# Designing a minibinder against a phosphoribulokinase/uridine kinase domain-containing protein

The target was a phosphoribulokinase/uridine kinase domain-containing protein from Alphaproteobacteria.

Target sequence: MTLAPDLKTICTTIAAAPFSGRRRLVAVAGAPASGKSTLADDIVGQLNADGHRAQVVPMDGFHLDNALLDQMGLRSRKGAPETFDVGGLTRLISALSQDEQVYIPRFDRSRDIAIAAAATVAPNVETVIVEGNYLLFDDTAWSALVLSWDLSVFLTVPEDVLRARLVDRWLTHDHTQAEAEARADGNDMANARRIYAKRLPCDIDVTFVS

Starting binder sequence: MKAIRQFELIIAELPLAYRQIMRDMRRRRRRSSRSSGRRRRIRRSIRHRRRRFERYVDYYYERIREERRRRR

All structures were predicted, and effects on binding were computed from their interfaces rather than measured.

## 1. M25A

M25A, in the binder's first helix, ranked far higher than the starting design. Methionine had packed against S20 in a target loop, whereas alanine only grazed it, and binder R52 gained a hydrogen bond to the backbone of target D150. The long side chain may have crowded the loop. This variant became the reference, the best design so far and the basis for further mutations.

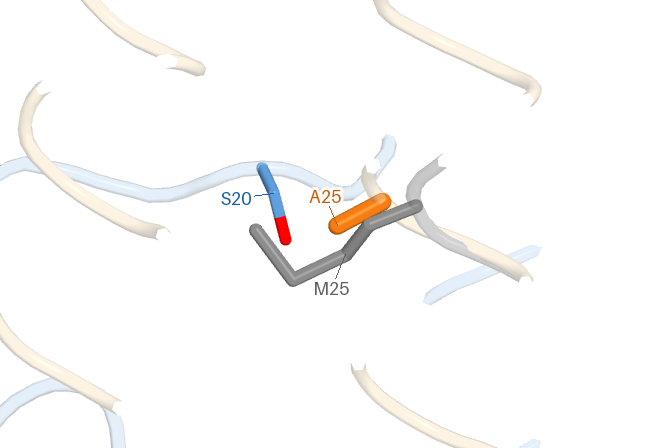
M25A beside target S20, with the old side chain in gray, the new one in orange and target residues in blue. Only one of the repeated predictions is pictured each time, with dashes for its possible hydrogen bonds; the text follows the consensus of the predictions, so the two can differ.

## 2. R49N+Y56S

R49N+Y56S, both in the second helix, was far inferior to the reference by the score. R49 had formed a salt bridge with target D150 and a hydrogen bond to the L147 backbone. Y56 had packed on target V146 and P201 and hydrogen-bonded to the P201 backbone. The variant could not be placed confidently on the target, perhaps because the charge and the ring were removed together.

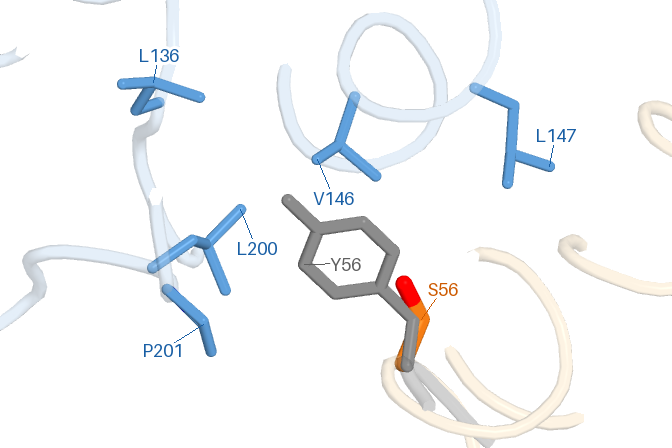
Y56S with target L136, V146, L147, L200 and P201.

## 3. Y59W

Y59W, in the second helix, ranked about level with the reference and was not kept. Tryptophan preserved the packing on target L200 and P201 and also reached D138, but binder R63 lost its salt bridge to that aspartate. Either aromatic ring seemed to suit this surface.

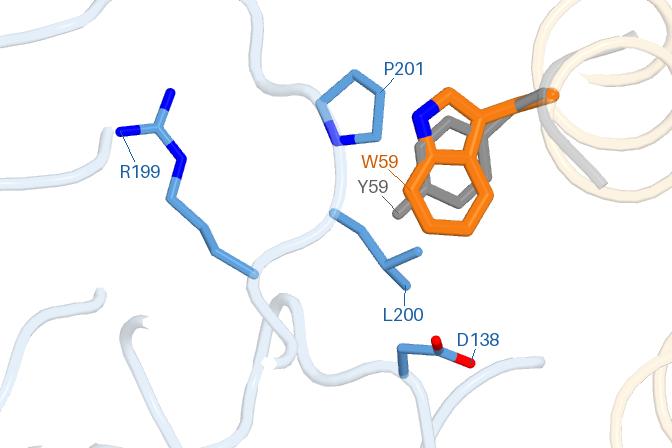
Y59W with target D138, R199, L200 and P201.

## 4. L14E+R49K

L14E+R49K ranked far lower. In the first helix, L14 had packed on target A144 and L147, while glutamate made no lasting contact. K49 kept the salt bridge to target D150 but lacked arginine's bond to the L147 backbone. Binder I10 also left target T140 and S143. A charge facing a nonpolar patch was a plausible cause, although the pair did not separate the mutations.

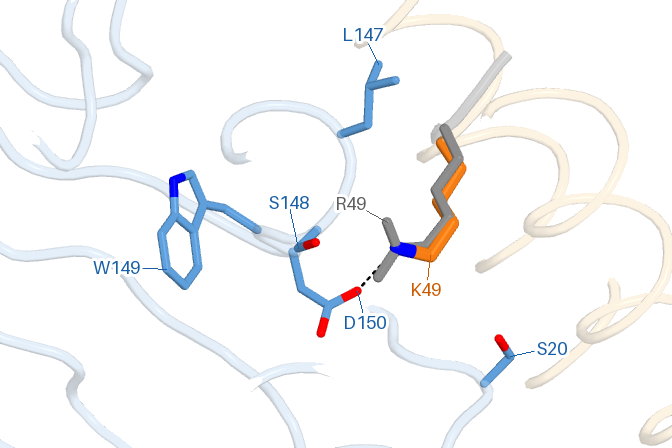
R49K with target S20, L147, S148, W149 and D150.

## 5. Y59R

By the score, Y59R was inferior. Arginine still touched target P201 but no longer L200, and neighboring binder Y60 lost L200 too. A flexible, charged chain probably covered this hydrophobic spot less well than the ring of tyrosine or tryptophan.

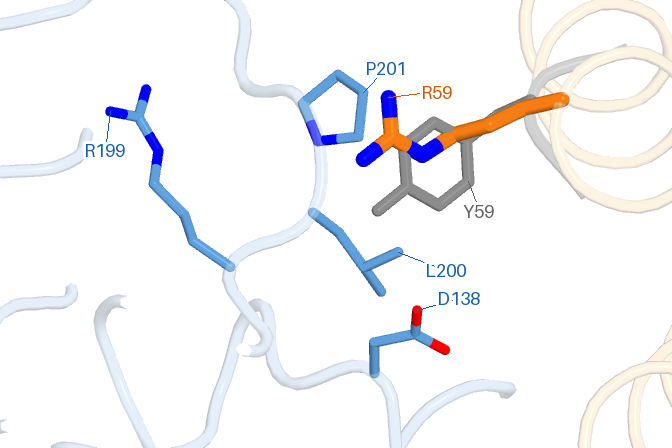
Y59R with target D138, R199, L200 and P201.

## 6. R49E+Y60F

The variant R49E+Y60F ranked lower. Glutamate gave up the salt bridge to target D150, whose negative charge it shared, and packed on P18 instead. Phenylalanine, lacking tyrosine's hydroxyl, lost the hydrogen bond to target D138 and packed on V146 and L200. The binder also shifted on the target. Either lost polar interaction could have contributed.

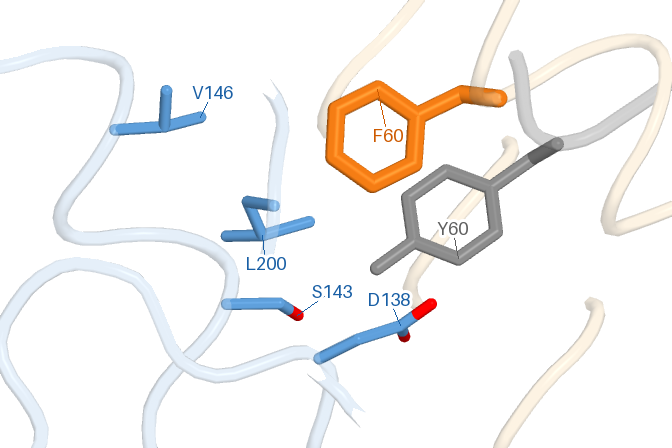
Y60F with target D138, S143, V146 and L200.

## 7. Q6R+R49K

Q6R+R49K was superior by the score and became the reference. Early in the first helix, Q6 had only brushed target T140. Arginine formed a salt bridge and a backbone hydrogen bond with target D138, despite lying near the like-charged K198. K49 retained the salt bridge to target D150. The new charge pairing was a likely benefit, though Q6R was not tested alone. Lysine's presence in this variant also pointed to L14E as the main liability in variant 4.

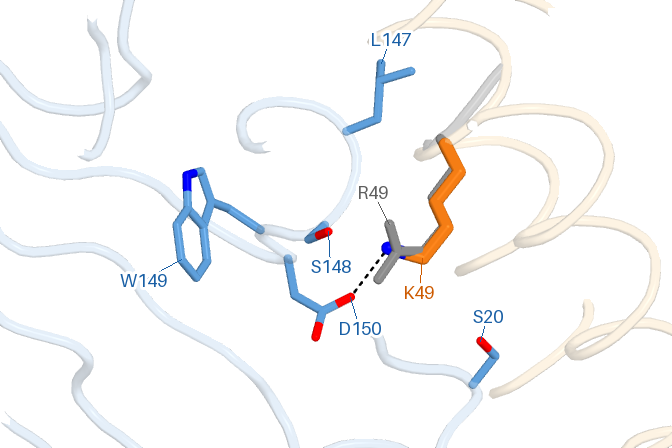
R49K with target S20, L147, S148, W149 and D150.

## 8. L14H

L14H ranked far below the new reference. Histidine kept contact with target A144 but lost L147, while binder I10, R41 and I42 lost packing on target T140, F19 and S20, respectively. Together with the glutamate variant, this suggested that the patch on the target helix favored a hydrophobic side chain over a polar one.

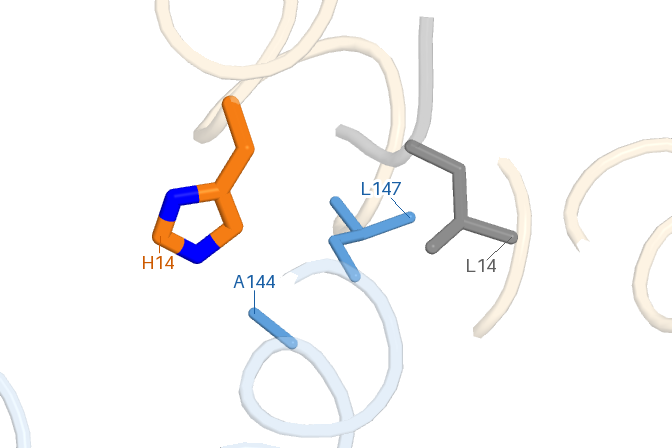
L14H with target A144 and L147, the old binder overlaid on the new pose.

## 9. R28F+S32A

R28F+S32A ranked higher, and both mutations entered the reference. In the first helix, R28 had packed on target G21, whereas phenylalanine spread across S20, G21 and Q98. Binder position 32, in a loop, made no persistent contact as either residue. Binder R41 and R52 gained packing on target P18 and L147, respectively. Broader coverage by an uncharged ring was a reasonable explanation, but a contribution from S32A could not be excluded.

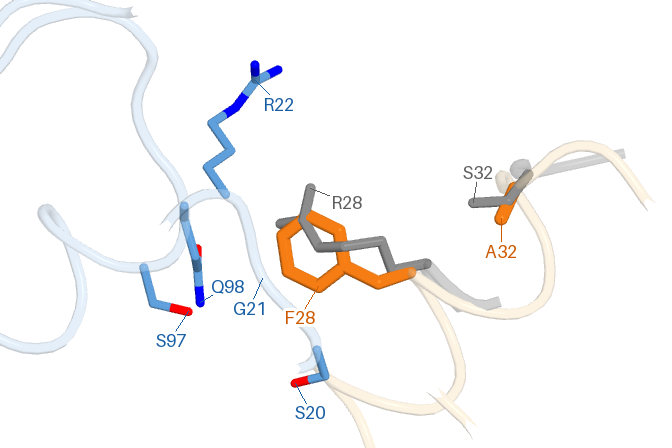
R28F+S32A with target S20, G21, R22, S97 and Q98.

## 10. L9T

L9T, in the first helix, left the ranking essentially unchanged and was not carried forward. Leucine had made no regular contact with the target, and threonine merely skimmed T140. The position appeared too peripheral for this exchange to matter.

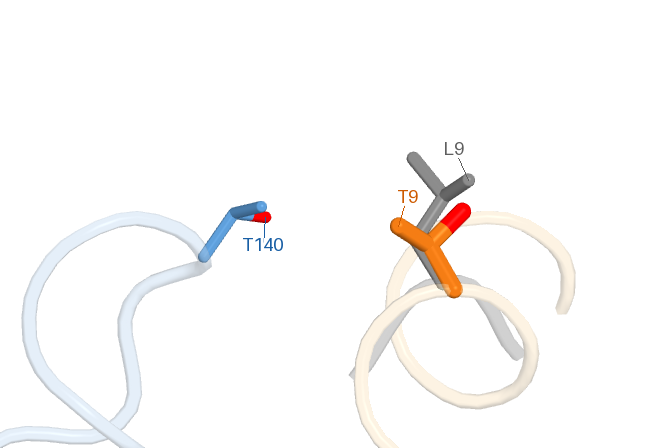
L9T beside target T140.

## 11. E13K+Y18Q

E13K+Y18Q, both in the first helix, proved far inferior by the score. E13 had grazed target T140, and lysine packed on A144 instead. Y18 had lightly touched target L147, a contact that glutamine lost. Binder I10 came away from target T140 and S143, and L14 from A144. The pair may have unsettled the helix's hydrophobic packing, but neither mutation could be singled out.

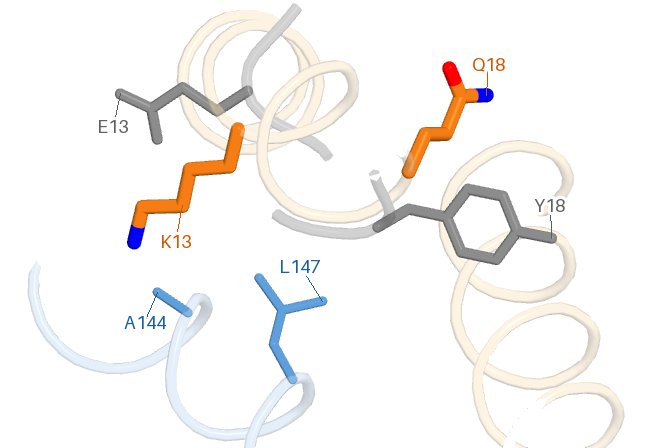
E13K+Y18Q with target A144 and L147, the old binder overlaid on the new pose.

## 12. Y18H+I21L

Y18H+I21L ranked far lower. Contacts at these first-helix sites hardly changed: H18 still grazed target L147, and L21 still packed on it. Elsewhere, binder D24 lost its hydrogen bond to target Q98, F28 left target S20, and R41 left target P18. The mutated residues' own contacts did not explain the drop. Both pairs that replaced Y18 had fared poorly, hinting at a structural role for the tyrosine.

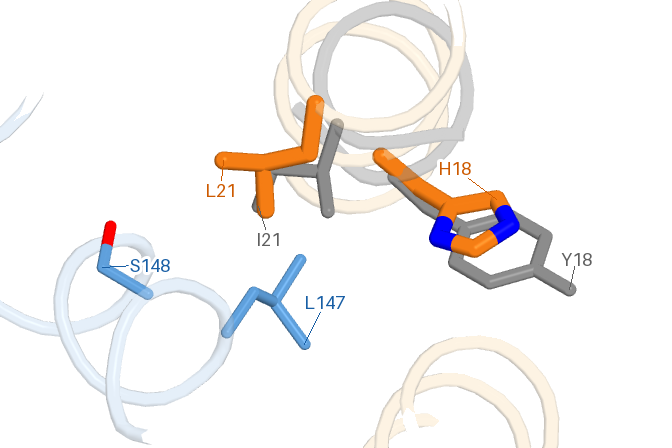
Y18H+I21L with target L147 and S148.

## 13. I21H

I21H was comparable to the reference by the score and was not adopted. Histidine kept isoleucine's packing on target L147 and added S148, while binder L14 lost target A144 and R52 lost its salt bridge to target D203. Gains and losses may have balanced. Unlike position 14, this site tolerated a polar ring.

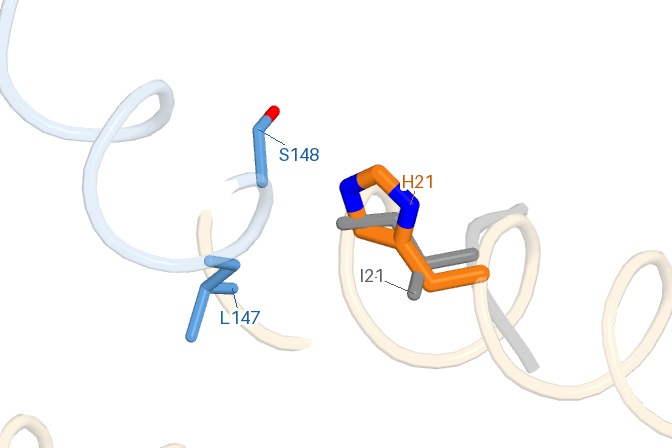
I21H with target L147 and S148.

## 14. I21H+Y59W

Combining I21H+Y59W gave about the same rank as the reference, which was retained. H21 again added target S148 to its L147 contact, and W59 added target D138 to L200 and P201. As with each mutation alone, touching more residues brought no predicted gain in binding.

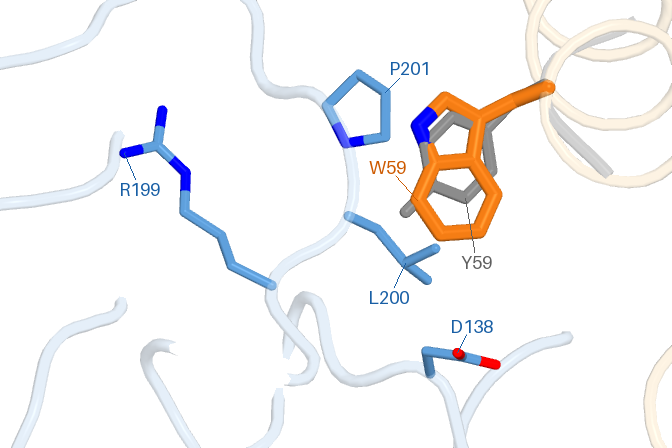
Y59W with target D138, R199, L200 and P201.

## 15. F7M

With F7M, in the first helix, the rank barely moved, and the reference stayed. Phenylalanine had only brushed target D138, and methionine made no sustained contact. Binder R27 gained a hydrogen bond to target Q98 without evident benefit. The ring seemed to contribute little to the interface.

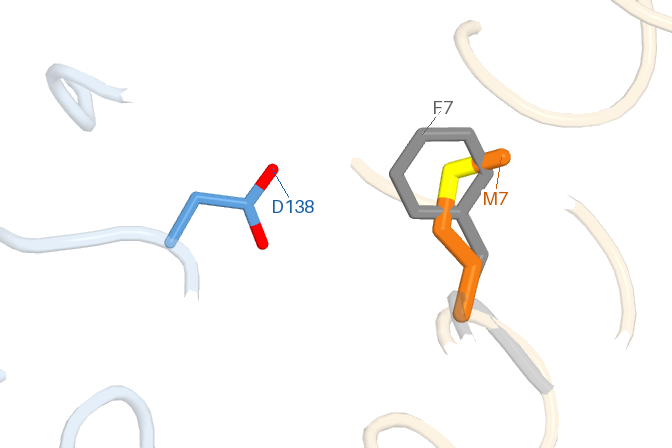
F7M beside target D138.

## 16. F7M+R29L

F7M+R29L was on a par with the reference by the score and was not kept. M7 again lost the faint contact with target D138. Binder position 29, late in the first helix, engaged the target as neither arginine nor leucine, which probably explained why removing its charge made little difference.

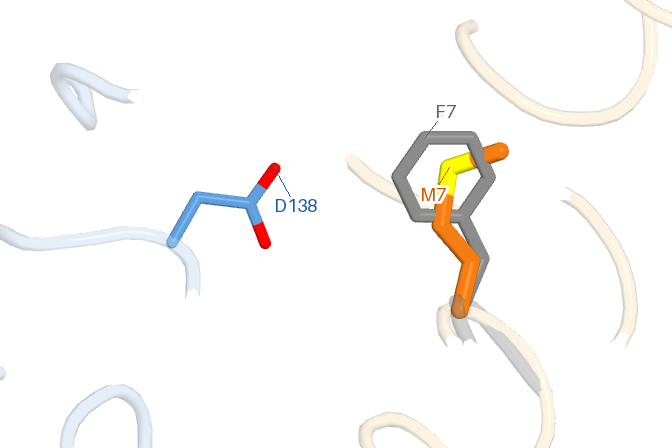
F7M beside target D138.

## The final design and what the target favored

The best design was variant 9, carrying Q6R+M25A+R28F+S32A+R49K. It ranked far higher than the start, and its interface was predicted with confidence.

Final binder sequence: MKAIRRFELIIAELPLAYRQIMRDARRFRRRASRSSGRRRRIRRSIRHKRRRFERYVDYYYERIREERRRRR

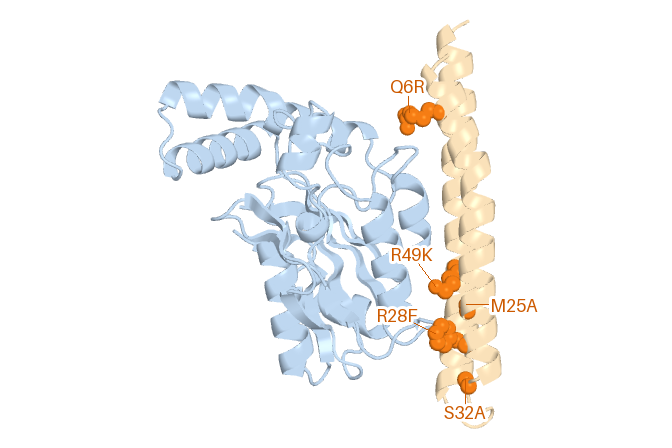
The final complex, with the target in pale blue, the binder in pale orange and side chains that differ from the start as orange spheres.

The predictions favored hydrophobic cover for the target helix bearing A144 and L147, supplied by binder L14, I21 and F53, with I10 alongside. Target V146, L200 and P201 were covered by binder Y56, Y59 and Y60, and position 59 accepted either aromatic residue tried. Beside target S20 and G21, the favored arrangement was a small residue at binder position 25 and, less certainly, an aromatic ring at 28. Binder R41, I42, R44, S45 and H48 lined the same target loop but were never varied.

Positive side chains met the target's aspartates: binder R6 and R63 at D138, lysine or arginine at position 49 at D150, and R52 and R55 at D203. Binder positions 7, 9 and 29 tolerated the changes tried.

Above all, the predictions argued against a polar residue at binder position 14, arginine at 59 and a return to methionine at 25. On the weaker evidence of paired mutations, they also favored keeping Y18, Y56, Y60 and the positive charge at 49.